User: The target is a CoA-binding domain-containing protein from Gemmatimonadota.

Target sequence: MILDSGTITIIKEARTIAVVGCSPKSYRDSNSVARYLLEQGYGVLPINPKHDMILGVRSYPDLPTAREAEGPIAIVDIFRSSEKVLPHVKEAIEIGARLIWMQMGVAHDEAALLARSAGITVVMDRCLRIQHKELRRQRLL

Starting minibinder: MDFEDLLEIVELMEENEELTEEQDEAMDLFYAFLQANGLYDPDNPDTRISADQLREGYEEYRRGYEEYRRENQ

In silico complex, binder last:
């Protein structure tokens, strides 16, 4: 699938990405994607109430707390089961995210509609790491 | 926690479910086994095991894991 130019611009301009459901365990997808994003130079904010630190950076219990502490968050990348997504999407809208990204196997049509109605771009059921690598290969970042 | 429980845990992980502390500990041990046998590289996400891979090699993974667990108790 091809990302539209508006989505590519957000990814290109973003400085800070929150990773909701980020695990400290290397064998979890959320950990490997967060690590990749750090390696690409983004500020990464893990969102996980069970840990104070993940991948050597401060982890926050929720998006509003992270936003208050660290400033604007352009992209919210969600690794939670589809039935648990809606509260995180509502928080992403509250903090003024520009892009909400639901990872592989994560999709929620009602949450996506809510976010899009608030002017936020939504991608569902895609891996941000895979798409980012492809954009780099195409020299679009 | 027996090997059949590990398959269920891998399925939960594929669904982005949060694990209990006991399930996390079981997965830590299972991944230590995989790493010790050259089946997992923490720096290569492609080496993470899927539920399908675990089903396909079930008896080999089970036998190896149970041996590893006994040696590392």
């Amino acid at each position: 699938m091809i990302l539209d130019s508006g989505t590519i611009t957000i990814i290109k301009e973003a400085r800070t990405i929150a990773v909701v459901g980020c695990s400290p365990k290397s064998y979890r997808d959320s950990n490997s994607v967060a690590r990749y994003l750090l390696e690409q130079g983004y500020g990464v904010l893990p969102i996980n109430p069970k840990h104070d630190m993940i991948l050597g950076v401060r982890s926050y219990p929720d998006l509003p707390t992270a936003r208050e502490a660290e400033g604007p968050i352009a992209i919210v990348d969600i690794f939670r089961s589809s039935e648990k997504v809606l509260p995180h999407v509502k928080e992403a809208i509250e903090i003024g995210a520009r892009l909400i990204w639901m990872q592989m196997g994560v999709a929620h049509d009602e949450a996506a509609l809510l976010a899009r109605s608030a002017g936020i771009t939504v991608v569902m059921d895609r891996c941000l790491r895979i798409q980012h690598k492809e954009l780099r290969r195409q020299r679009l970042l | 926690m027996d090997f059949e429980d590990l398959l269920e845990i891998v399925e939960l992980m594929e669904e982005n479910e949060e694990l209990t502390e006991e399930q996390d500990e079981a997965m830590d041990l299972f991944y230590a086994f995989l790493q010790a046998n050259g089946l997992y590289d923490p720096d290569n996400p492609d080496t993470r095991i899927s539920a399908d891979q675990l089903r396909e090699g079930y008896e080999e993974y089970r036998r190896g894991y149970e041996e590893y667990r006994r040696e590392n108790q």

All structures and binding effects discussed here are predictions, not experimental findings.

The first candidate combines N16A and Y31F. The binder's loop residue N16 rests against target F79 and R80, and its Y31, in helix 2, against target Y27. Would you expect the pair to help the binder engage the target?

Model: No, it is predicted to hinder engagement severely. No reliable bound arrangement emerges, so the new contacts are unknown, and neither mutation can be blamed alone. The starting design remains the parent sequence.

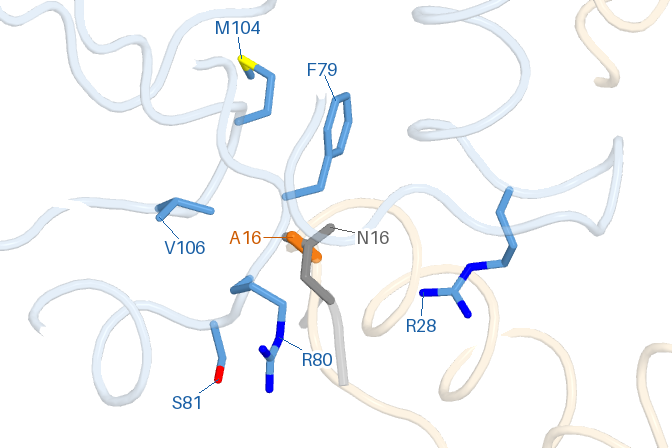
N16A near target F79, R80 and M104, with the old side chain gray, the new one orange and target residues blue. In every panel, a dashed line is a polar contact in that particular model; a bond that most other predictions lack is treated as absent in the text.

User: The binder's loop residue R48 lies against target Y27 and D29, forms a salt bridge with D29, and hydrogen-bonds to S32 and the R28 backbone. With R48Q and N16G, would the complex be more or less stable?

Model: Far less stable, by prediction, and the binder cannot be placed with confidence. Glutamine lacks the charge that pairs with target D29, and glycine offers no side chain for packing, so either could contribute.

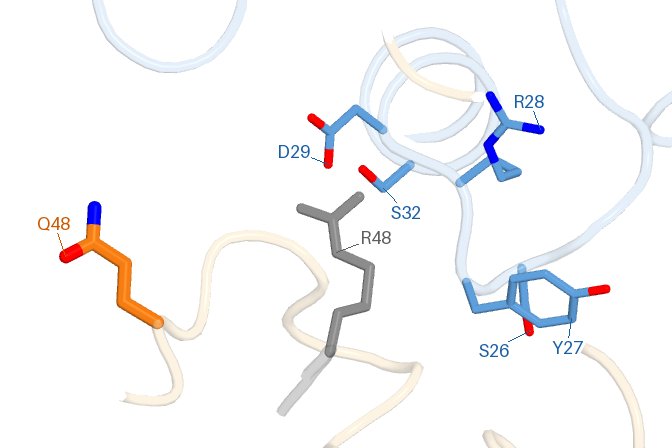
R48Q overlaid on the earlier design's pose, near target Y27, R28, D29 and S32.

User: The binder's loop residue Y40 touches target Y27 and hydrogen-bonds to S26 and to the backbone of both. Imagine the parent sequence with only Y40F and R48M. How would its affinity compare?

Model: Predicted affinity is much lower. F40 still touches target Y27 but has no hydroxyl for hydrogen bonding, M48 makes no lasting contact, and binder P42 loses its backbone bond to target R35. Removing polar groups from both positions probably leaves this loop poorly anchored.

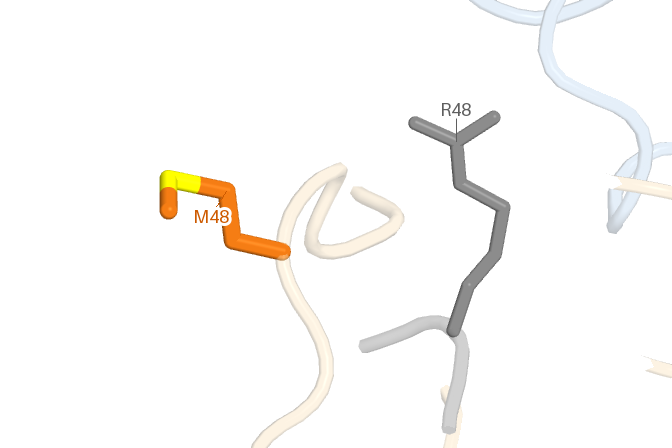
R48M, with the old binder overlaid on the new pose and no target residue near enough to draw.

User: Binder D24, in helix 2, only grazes target K25 and Y27. Should D24E help engagement?

Model: No, it is expected to hinder it. E24 grazes the same residues, but binder R48 loses its packing against target Y27 and D29 and its bond to the R28 backbone. The charge is unchanged, so the extra length may disturb the fit indirectly.

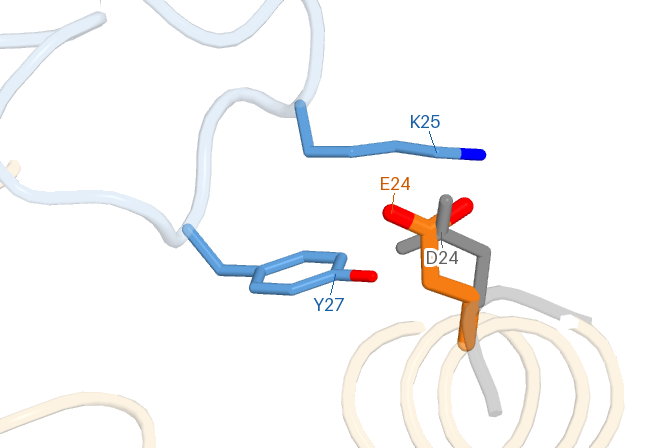
D24E beside target K25 and Y27.

User: Binder M13, in helix 1, leans on target Y27 and R28. If M13I went in together with D24E, would the complex gain or lose stability?

Model: It is predicted to lose a great deal. Both positions keep their contacts, but binder D28 loses its hydrogen bond to target Y27, and binder R48 lets go of Y27 and the R28 backbone. The drop exceeds that for D24E alone, suggesting that branched isoleucine fits less well than flexible methionine.

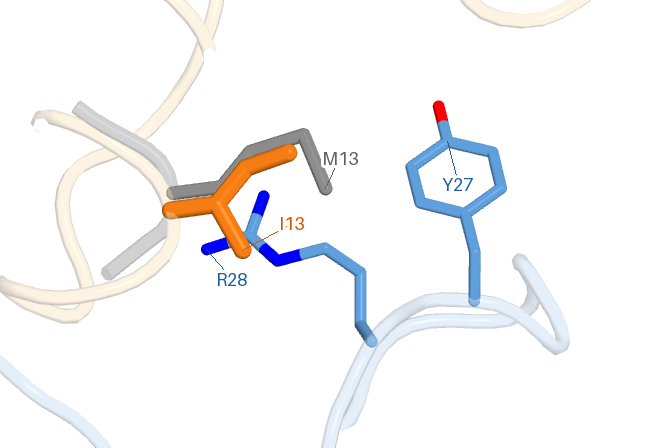
M13I beside target Y27 and R28.

User: Suppose the only mutation is N16F, at the binder position that meets target F79 and R80. How would affinity compare?

Model: Computed affinity is far below that of the parent sequence. There is no dependable bound structure to inspect, though a large, wholly nonpolar ring may be hard to accommodate here.

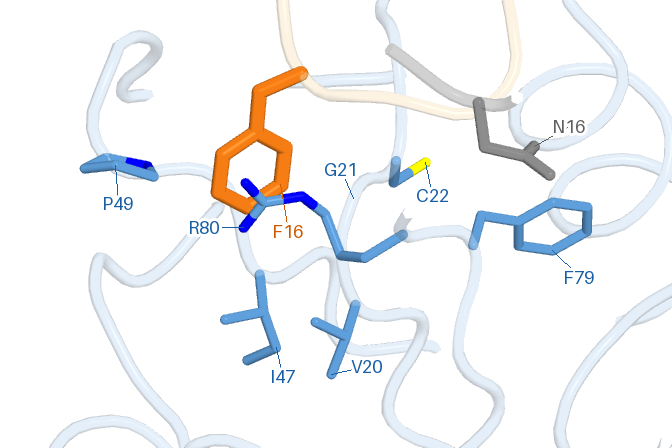
N16F overlaid on the earlier design's pose, near target I47, P49, F79 and R80.

User: The binder's loop residue E17 forms a salt bridge with target K84, sits near the like-charged E83, and bonds through its backbone to R28. Would E17D with N16T help the binder engage?

Model: No, modelled engagement is much poorer. D17 pairs with target R28 and hydrogen-bonds to S30 and the D29 backbone, close to that residue's negative charge. T16 has no stable contact, and binder E18 switches from target K50 to K84. The new bonds apparently cannot make up for the loop's lost contacts.

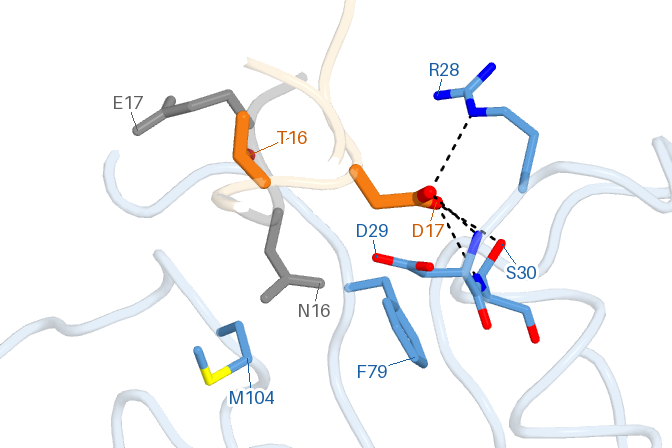
E17D and N16T, with the old binder overlaid on the new pose, near target R28, D29, S30 and F79.

User: If Y31F went in alone, where the binder's tyrosine meets target Y27, would the complex be more or less stable?

Model: Much less stable in the prediction. F31 still meets Y27, but binder P45 loses target S32, and binder R48 loses Y27 and the R28 backbone. The hydroxyl may help position the binder's loop, although the direct contacts do not show how.

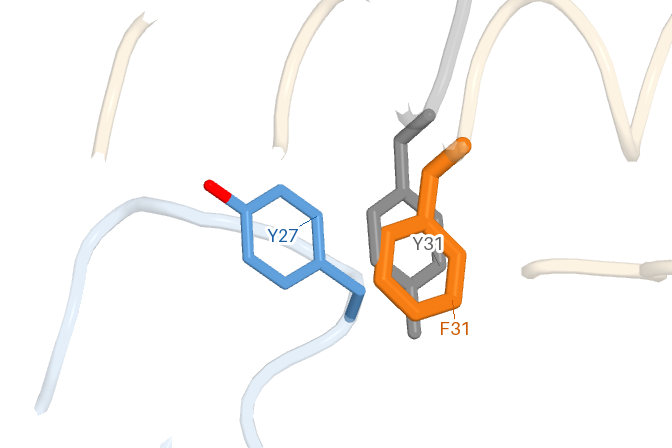
Y31F beside target Y27.

User: The binder's loop residue E18 pairs with target K50, while its Y40 bonds to target S26 and Y27. How would a candidate with E18L and Y40W compare in affinity?

Model: Its expected affinity is much lower. L18 merely brushes target N48, W40 lies against S26 and Y27 without hydrogen bonds, and binder R48 loses packing and its bond to the target R28 backbone. The missing salt bridge is a plausible cause, but this pair alone cannot establish that.

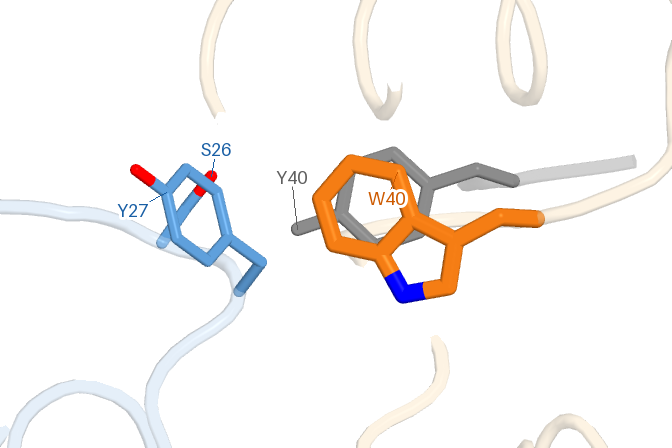
Y40W beside target S26 and Y27.

User: Would you expect Y40W by itself, replacing those same tyrosine contacts, to help engagement?

Model: Yes, it is predicted to help. W40 packs against target S26 and Y27, and binder R48 gains a hydrogen bond to the Y27 backbone. The broad indole ring seems to compensate for the lost hydroxyl, which points to E18L as the liability in the previous candidate. Y40W joins the parent sequence.

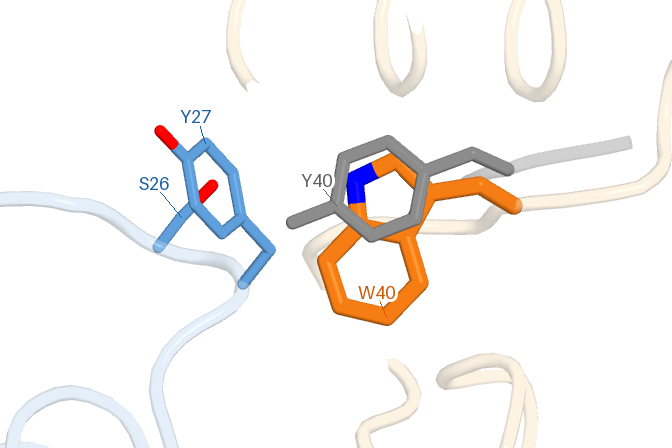
Y40W as a single mutation, with target S26 and Y27.

User: Binder N37, in helix 2, has no persistent target contact. Would N37E make the complex more or less stable?

Model: Far less stable, as modelled. E37 makes no steady contact either, yet binder R48 loses its packing against target Y27 and D29 and its bond to the Y27 backbone. Another negative charge on an acidic binder might shift the nearby loop, but the contacts leave the cause open.

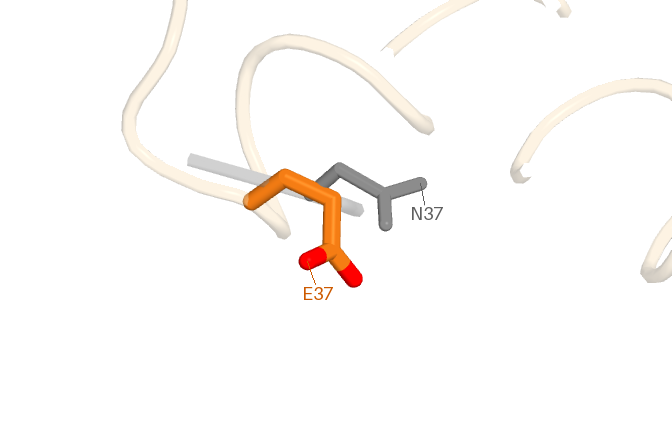
N37E, with no target residue close enough to draw.

User: In the parent sequence, N16 touches target F79 and R80 and bonds to the M104 backbone. Binder R48 pairs with target D29 and bonds to S32 and the Y27 backbone. How would affinity compare with N16H and R48H?

Model: Predicted affinity is higher. H16 keeps the asparagine's contacts and also reaches target V106. H48 gives up the salt bridge but packs against target Y27 and R28, hydrogen-bonding to D29, S32 and the backbone of S26 and Y27. Binder E18 loses a salt bridge to target R80.

Histidine combines a compact ring with hydrogen-bonding nitrogens, which may suit both sites, though neither mutation can be credited separately. Both join Y40W in the parent sequence.

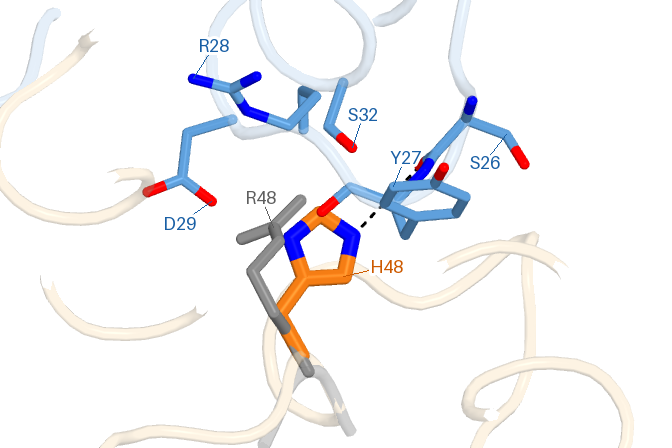
R48H among target S26, Y27, R28, D29 and S32.

User: The binder's loop residue P45 sits against target S32 and R129. Would P45L help engagement?

Model: No, it is expected to hinder it greatly. L45 touches target S32 and Y36 and bonds through its backbone to R129. However, binder D24 loses its contacts with target K25 and Y27, and binder H48 its bond to the S26 backbone. Proline's rigidity probably holds the loop in a shape that supports the wider interface.

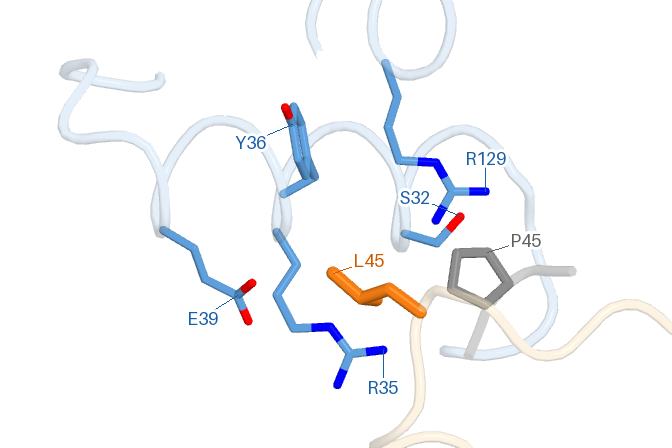
P45L near target S32, R35, Y36 and R129.

User: Neither binder A32, in helix 2, nor L39, in the following loop, contacts the target steadily. With A32D and L39I, would the complex be more or less stable?

Model: The computed complex is much less stable. Neither new residue engages the target, and binder H48 loses its bonds to the backbone of target S26 and Y27. Aspartate is poor at forming helices and isoleucine branches near the backbone, so either might distort the loop's support.

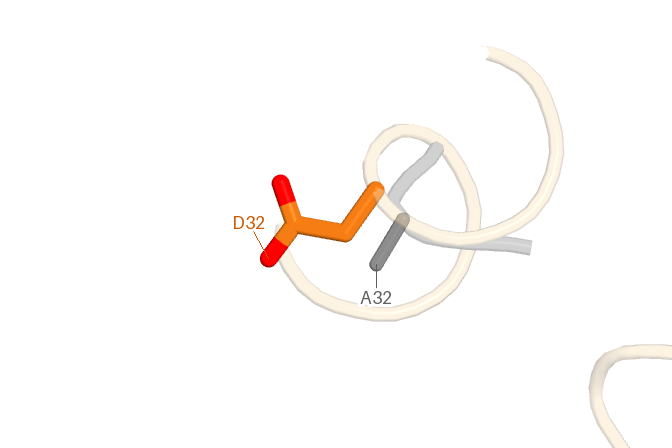
A32D, with no target residue close enough to show.

User: The binder's loop residue D43 forms a salt bridge with target R35, while its E59, in helix 3, has no lasting contact. Imagine adding only D43N and E59R. How would affinity compare?

Model: Predicted affinity is roughly unchanged. N43 hydrogen-bonds to target R35, and R59 remains without a steady partner. A neutral polar group may be enough at position 43, although the two effects could offset each other. Neither is carried forward.

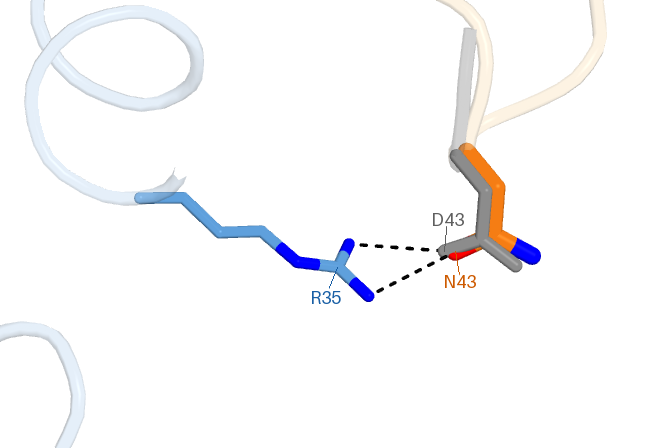
D43N beside target R35.

User: The binder's loop residue D46 pairs with target R129. Would you expect D46E to help engagement?

Model: No, engagement seems unaffected in the prediction. E46 holds no steady contact, suggesting that this salt bridge contributes little. The parent sequence keeps D46.

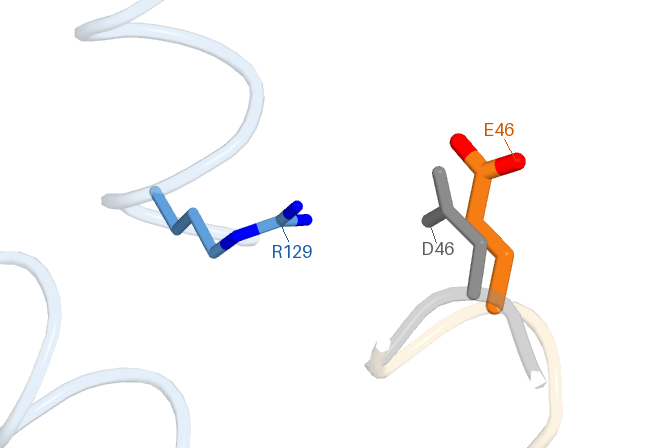
D46E near target R129.

User: Which design comes out best overall?

Model: The one carrying N16H, Y40W and R48H. It is predicted to bind far better than the starting design, with a confidently modelled interface.

Final sequence: MDFEDLLEIVELMEEHEELTEEQDEAMDLFYAFLQANGLWDPDNPDTHISADQLREGYEEYRRGYEEYRRENQ

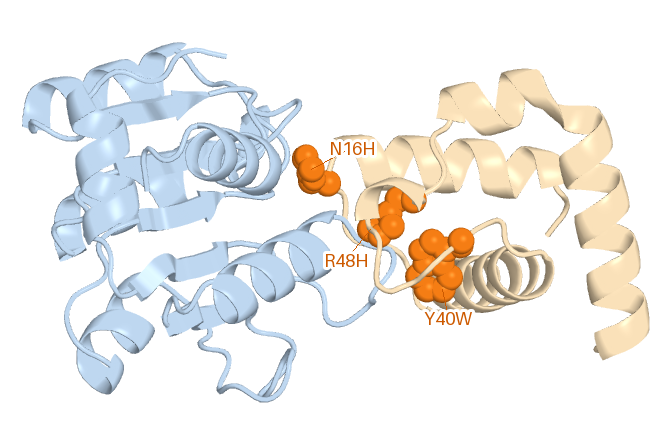
The final complex, with the target pale blue, the binder pale orange and the side chains from N16H, Y40W and R48H as orange spheres.

User: What does this target want from a binder?

Model: The predictions favor surrounding target Y27 with binder M13, M27, Y31, W40 and H48, while binder D28 hydrogen-bonds to it and pairs with target K25. Position 40 benefits from a broad aromatic ring, 31 prefers tyrosine to phenylalanine, and 13 appears to prefer flexible methionine. Histidines at 16 and 48 are favored as a pair, each packing and hydrogen-bonding, the first around target F79 and M104 and the second along S26 to S32.

They also favor keeping binder E17 and E18 opposite target K84 and K50, and a rigid proline at 45. The salt bridges from binder D43 and D46 seem more negotiable.

The changes to avoid are phenylalanine at 16, glutamate at 24 or 37, and probably leucine at 18. Alanine, glycine or threonine at 16, and glutamine or methionine at 48, are also suspect, though seen only in combinations. Even conservative mutations and those outside the interface deserve care, because predicted losses often coincide with binder residue 48 loosening its hold on the target's Y27 loop.